The target is a cyclic nucleotide-binding domain-containing protein from Rhizobium.

Target sequence: MSLKSDIDLLSRVPLFRGMNDEQLRLLAFGADKRQLTRGHTLFTPGTRVSTAFVVASGAIGLATPTRQGNRRLEDAGPGSLLCELALISEHECSLTAVAVEDSEVLQVTRSLFSRLMEEFPQVAVVLDQRIRDNLNRMIGELSRIETKFNS

Starting minibinder sequence: MKIIEFSEERDEIKKNLNRMVPKVFRRFRKNKNFSEKEIRKLRFAYKALNSDDELDEEDFEIVVRVLSKFIYLFFFLLRL

Every structure and every effect on binding described here comes from computation, not from measurement.

## Mutant 1

The combination of E61Y, F75K and L80N is predicted to weaken binding relative to the parent, the best design so far, which here is the starting binder. In the parent, F75 of helix 3 rests on target S89, the terminal L80 lies against target A124 and D128, and E61 has no steady partner. The mutant cannot be placed reliably on the target. Removing two nonpolar contacts may contribute, but the mutations cannot be judged separately.

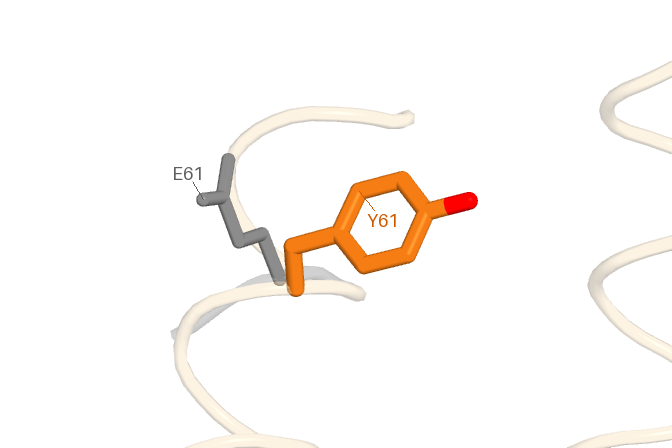
E61Y, with no target residue close enough to draw; close-ups show the old side chain in gray, the new in orange and target residues in blue. The close-ups each come from a single predicted structure, whose polar contacts are dashed; only those that persist from model to model count as bonds in the text.

## Mutant 2

E9L, F70L and F75K together are predicted to give an improved binder. In helix 1, E9 only grazes target P65, whereas L9 packs against target P45 and P65, whose nonpolar rings suit a leucine. In helix 3, L70 keeps the contact with target L135, and K75 adds a hydrogen bond to target S89. F75K also appeared in mutant 1, so its company evidently matters. This mutant becomes the parent.

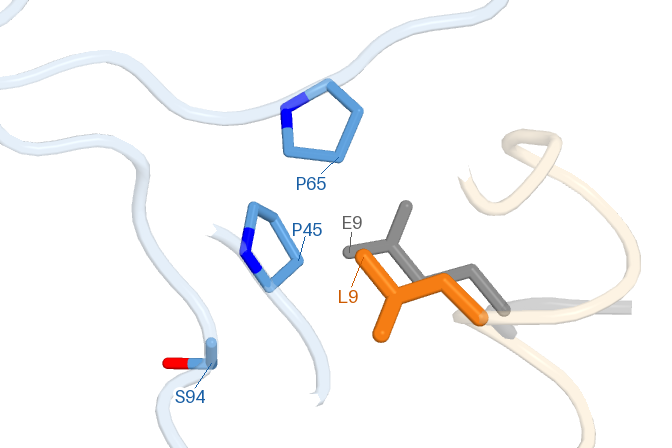
E9L beside target P45, P65 and S94.

## Mutant 3

F44I with I62H is expected to weaken binding greatly. The parent's F44, in helix 2, covers target I145, E146 and F149, while I62, in helix 3, meets target E141 and I145. No dependable model of the complex emerges. A smaller side chain at 44 and a more polar one at 62 probably both make poorer partners for target I145.

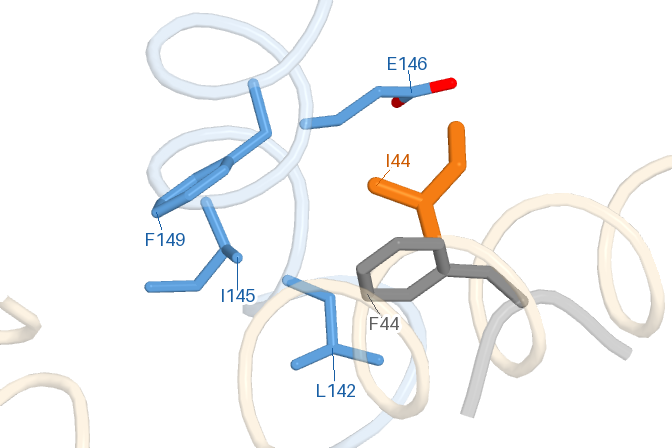
F44I among target L142, I145, E146 and F149.

## Mutant 4

N16K, E57A and Y72L are predicted to leave the binder much less able to bind. In the parent's helix 3, Y72 nestles among target E84, L85, I88 and I131, and E57 touches target T66 and hydrogen-bonds to the backbone of target R67. N16 merely brushes target E92. The mutant's position is uncertain, but alanine cannot make that side-chain hydrogen bond, and leucine lacks tyrosine's reach.

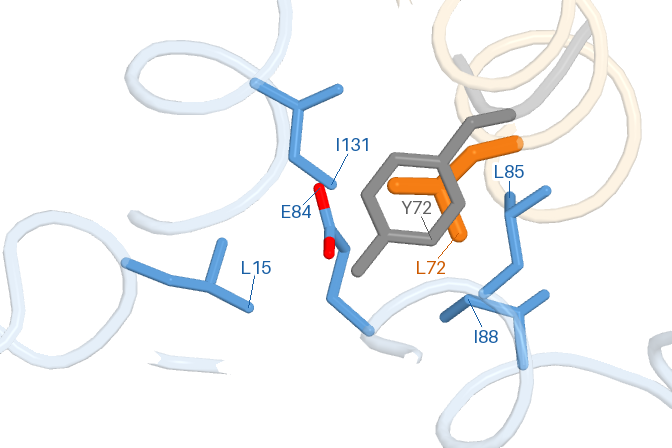
Y72L with target L15, E84, L85, I88 and I131.

## Mutant 5

Placed in the parent, F6M and R79M shift predicted binding strongly in its favor. R79, near the end of helix 3, hydrogen-bonds to target S114 and touches target M117. M79 trades that bond for packing against target I88, F113 and M117, an oily patch that plausibly prefers a flexible, uncharged side chain. Meanwhile, position 6 withdraws from target P65, T66 and R67, and L9 loses its proline contacts. Either mutation could contribute to the gain, and both are carried forward.

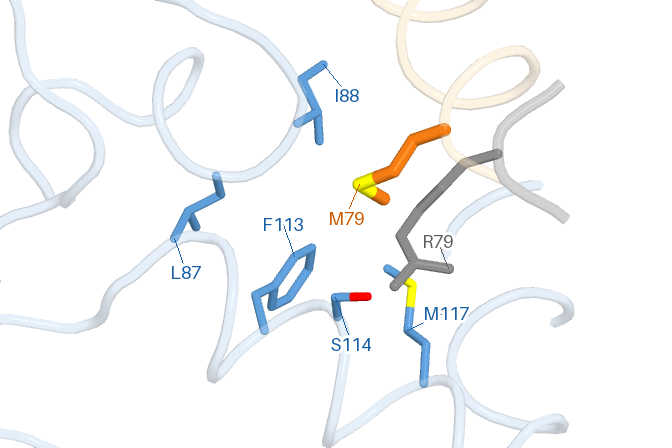
R79M among target L87, I88, F113, S114 and M117.

## Mutant 6

The predicted effect of M1H, L42P and D59Y is strongly unfavorable. The binder shifts to a different pose. Y59, in helix 3, packs against target I145, K148 and F149 but cannot form the aspartate's salt bridges to target R144 and K148. P42 loses the leucine's contact with target I139, and proline may also distort helix 2. Position 1 has no steady contact before or after.

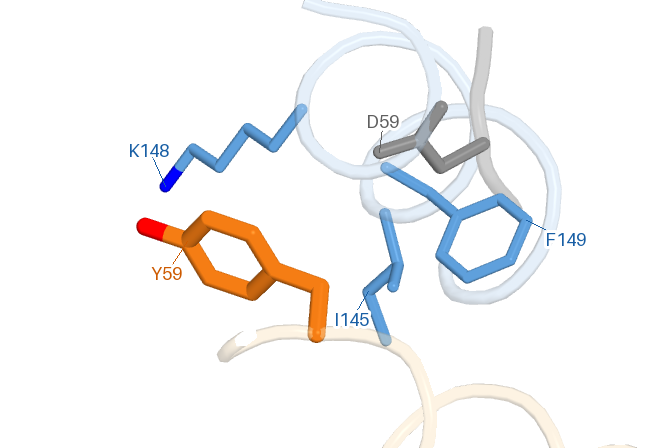
D59Y beside target I145, K148 and F149.

## Mutant 7

S51F, I62N and V66W yield a severely impaired binder in the prediction. The parent's V66, in helix 3, fits against target M138 and L142, one turn from I62, while S51 touches target F149 from a loop. The mutant finds no convincing placement. Tryptophan may be too bulky for the valine's space, and asparagine too polar beside target I145.

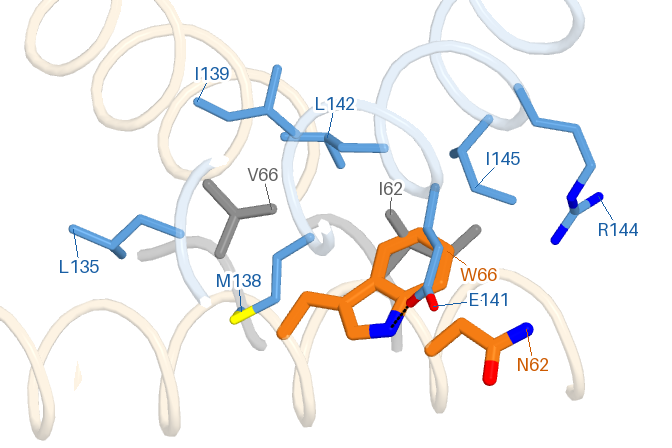
V66W and I62N facing target M138, E141, L142 and I145.

## Mutant 8

Y72N with F76M is expected to weaken binding sharply. In the parent, F76 lies among target I88, M117, A124, L127, D128 and I131, and Y72, a turn away, packs alongside it and hydrogen-bonds to target E84. The complex is no longer modelled with confidence. Removing both rings probably leaves this largely hydrophobic surface poorly filled.

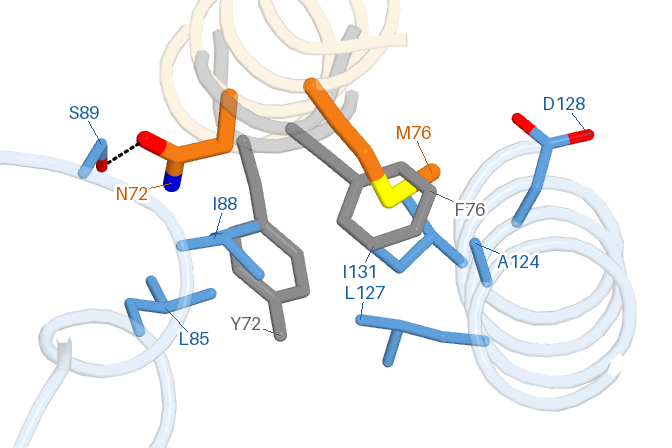
F76M and Y72N with target L85, I88, A124, L127 and I131.

## Mutant 9

S51E and Y72L are predicted to leave the binder far less able to hold the target. L72 still touches target L85 and I88 but loses target I131 and E84, hydrogen bond included. E51 leaves target F149, and the binder's M79 loses target F113. Both mutants containing Y72L fare badly, which suggests that hydrophobicity alone is insufficient here, although neither isolates the mutation.

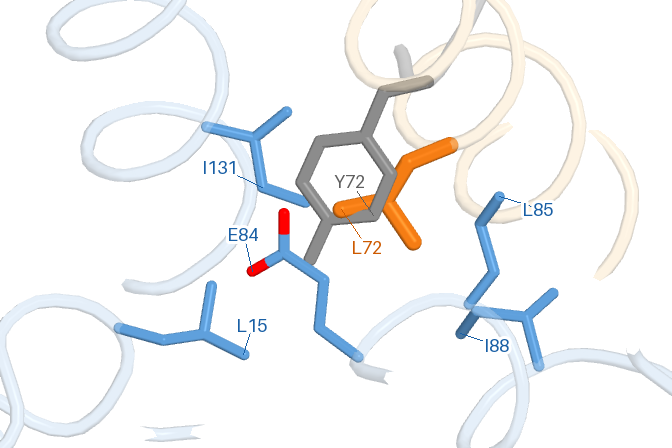
Y72L near target E84, L85, I88 and I131.

## Mutant 10

S51I, R65I and Y72W shift predicted binding steeply downward. W72 keeps the tyrosine's contacts, including the hydrogen bond to target E84, and adds target L15, while I51 stays on target F149. In helix 3, I65 exchanges a salt bridge with target E141 for packing on target M138. The binder's A48 and K69 lose touch with target F149 and L135, respectively. These changes do not readily explain so large a decline.

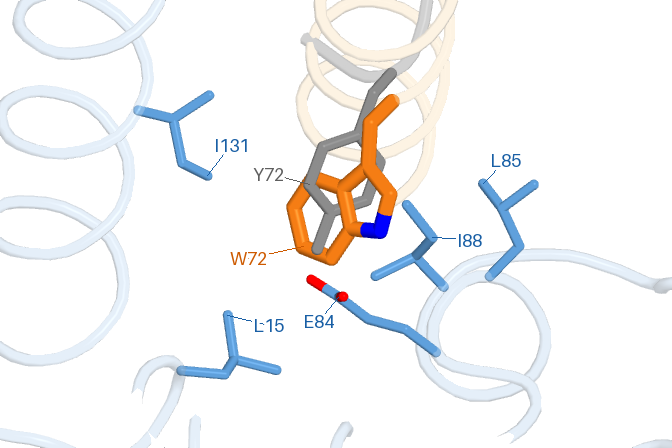
Y72W with target L15, E84, L85, I88 and I131.

## Mutant 11

For F34L with F76M, the predicted effect is highly unfavorable. The parent's F34 reaches from a loop to target L135, and F76 fills the broad site around target I88, L127 and I131. The mutant has no trustworthy pose. Both replacements remain hydrophobic, so the size and flat shape of one or both rings may matter.

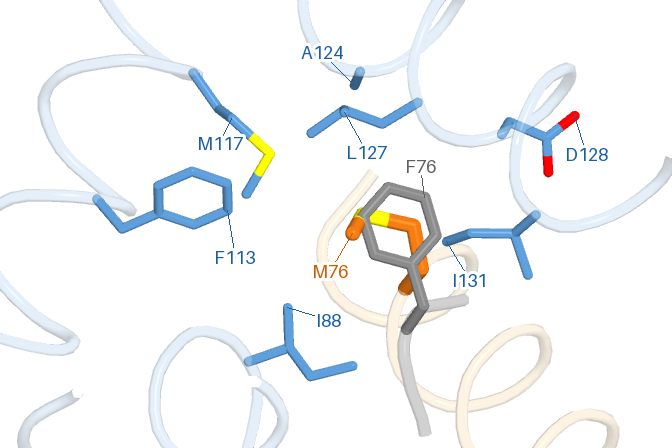
F76M among target I88, M117, A124, L127 and I131.

## Mutant 12

K41Q and F44I, both in helix 2, give a much poorer binder by prediction. The parent's K41 lies along target I139, hydrogen-bonds to target S143 and forms a salt bridge with target E146. The mutant cannot be positioned with confidence. Glutamine lacks the charge for that bridge, and isoleucine, as in mutant 3, probably covers target I145 and F149 less well than phenylalanine.

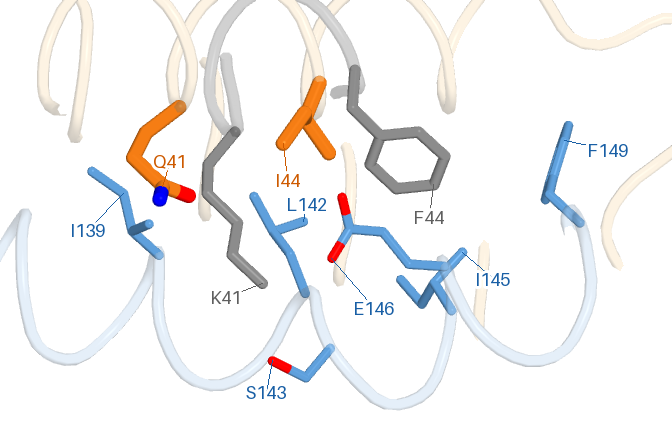
K41Q and F44I facing target I139, S143, I145, E146 and F149.

## Mutant 13

L55I with D59Q is expected to weaken binding substantially. In its loop, I55 keeps the contact with target F149, which gains the binder's E54 and loses its A48. Q59 still touches target I145, but both salt bridges, to target R144 and K148, disappear. Together with mutant 6, this suggests that position 59 needs its negative charge.

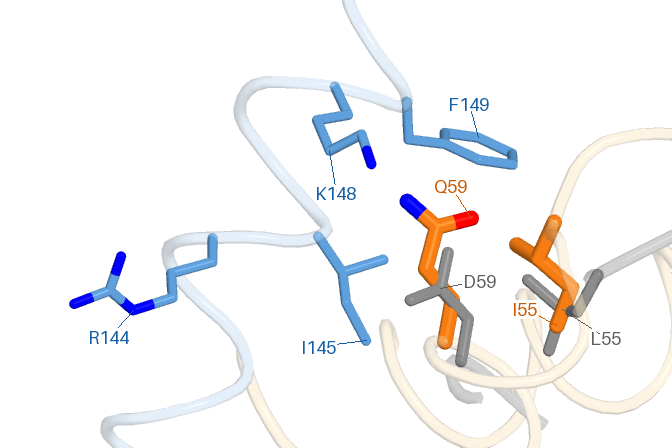
D59Q and L55I beside target R144, I145, K148 and F149.

## Mutant 14

L55W and L73I are predicted to leave the binder much less capable of binding. In the parent, L55 touches target F149, and L73, in helix 3, lies against target I131 and R132. No reliable pose is found, so the cause is unclear. Tryptophan may crowd the loop, or isoleucine, which branches closer to the backbone, may fit the helix poorly.

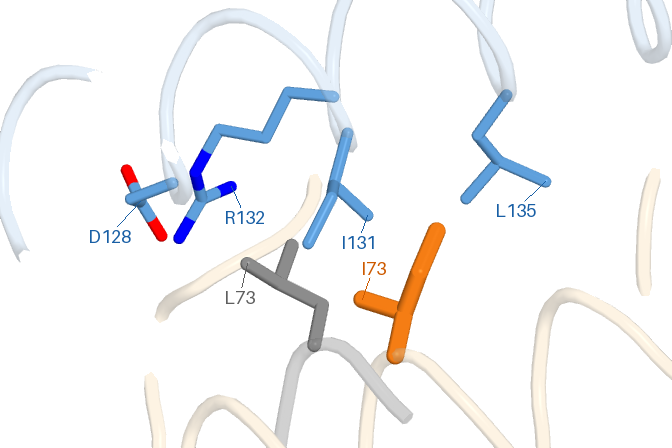
L73I with target D128, I131, R132 and L135.

## Mutant 15

R40Y, A48V and E58D leave predicted binding about where it was. In helix 2, V48 keeps the contact with target F149, and Y40 only skims target E146 and N150. The shorter D58 loses the salt bridge to target R144, while the binder's K41 loses its bond to target S143 and its S51 leaves target F149. These interactions appear dispensable, unless their loss is offset. The parent is retained.

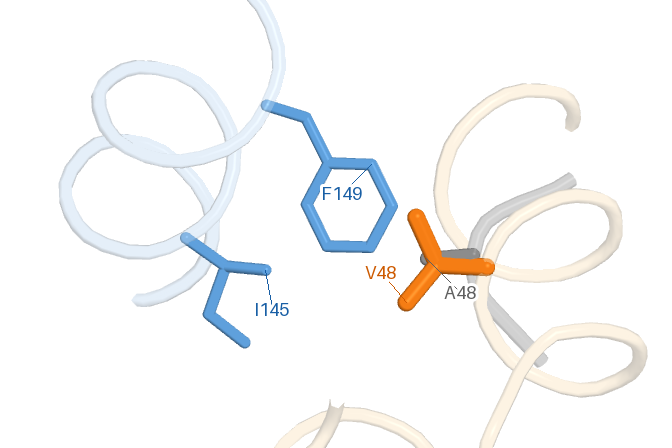
A48V beside target I145 and F149.

## Mutant 16

The predicted effect of E38Q, I62L and K69T is favorable. L62 keeps target E141 and I145 and also reaches target M138 and L142, suggesting a better fit to this nonpolar stripe. Q38, in helix 2, turns a glancing contact with target N136 into a hydrogen bond, and T69 preserves the lysine's packing on target L135 and M138. The binder's Y72 switches its hydrogen bond from target E84 to H91, and its R65 loses the bridge to target E141. The credit cannot be divided, and all three mutations enter the new parent.

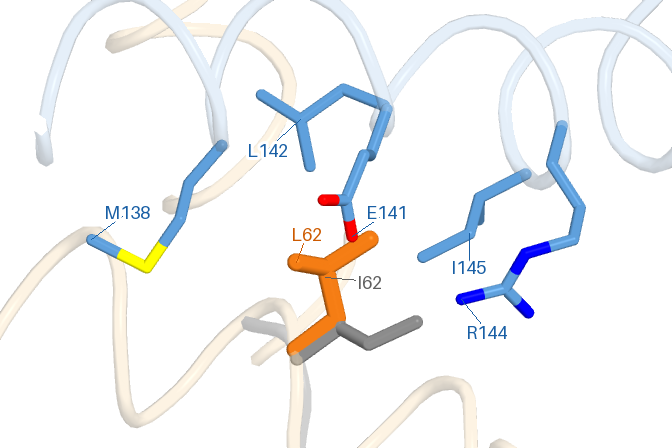
I62L among target M138, E141, L142, R144 and I145.

## Mutant 17

N16K, L55M and V66T are predicted to give a roughly equivalent binder. T66, similar to valine in shape, keeps target M138 but loses target L142. M55 leaves target F149, and position 16 has no steady contact either way. New packing by the binder's Q38 on target I139 and its L70 on target L135 may compensate. The parent stays unchanged.

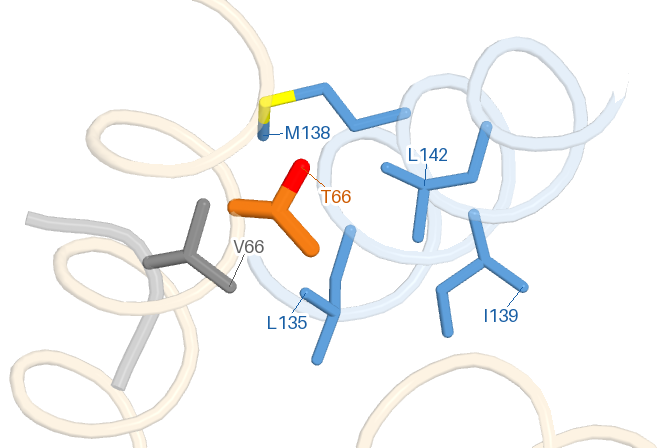
V66T with target L135, M138, I139 and L142.

## Mutant 18

Y72S with F76M is expected to weaken binding. The parent's Y72 touches target L85, I88, S89 and H91 and hydrogen-bonds to both H91 and the backbone of target E90, but S72 retains only L85. M76 keeps target I88, A124 and L127 while losing M117 and D128. Fresh contacts from the binder's M6 and M79 apparently do not make up for the two rings.

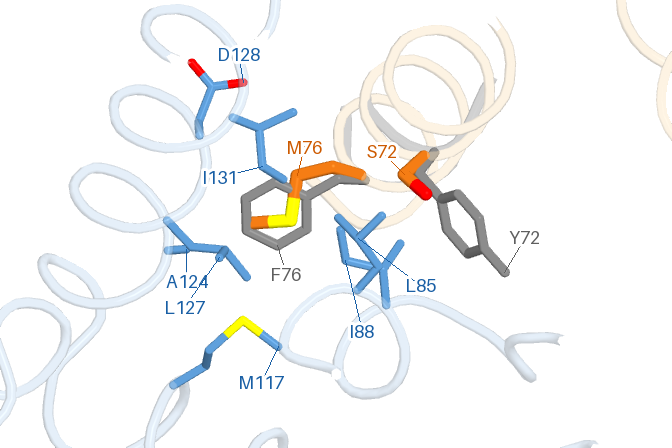
F76M and Y72S with target L85, I88, M117, A124 and L127.

## The final design and what the target favors

The best design is mutant 16, predicted to bind far better than the starting binder, with a confidently modelled interface. It carries F6M, E9L, E38Q, I62L, K69T, F70L, F75K and R79M.

Final sequence: MKIIEMSELRDEIKKNLNRMVPKVFRRFRKNKNFSEKQIRKLRFAYKALNSDDELDEEDFELVVRVLSTLIYLFKFLLML

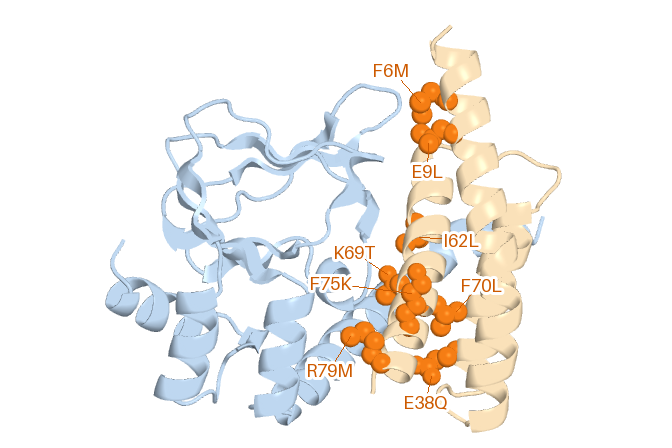
The final complex, with the target in pale blue, the binder in pale orange and side chains that differ from the start as orange spheres.

Because mutations always come in groups, the preferences of single positions are inferences. The predictions favor tyrosine at binder position 72 and phenylalanine at 76, covering the surface around target L85, I88, M117 and L127, with L73 against target I131 and an uncharged methionine at 79 beside target I88.

Along the target's last helix, they favor nonpolar side chains of matching size: F34 on target L135, L42 on target I139, L62 and V66 on target M138 and L142, and F44 on target I145 and F149. Polar partners border this stripe, with D59 pairing with target R144 and K148, K41 with target E146, and Q38 with target N136.

The predictions argue against replacing the rings at binder positions 44, 72 and 76, neutralizing 41 or 59, and placing a polar residue at 62, a bulky one at 66 or proline in helix 2. Binder positions 40, 48 and 58 appear more forgiving.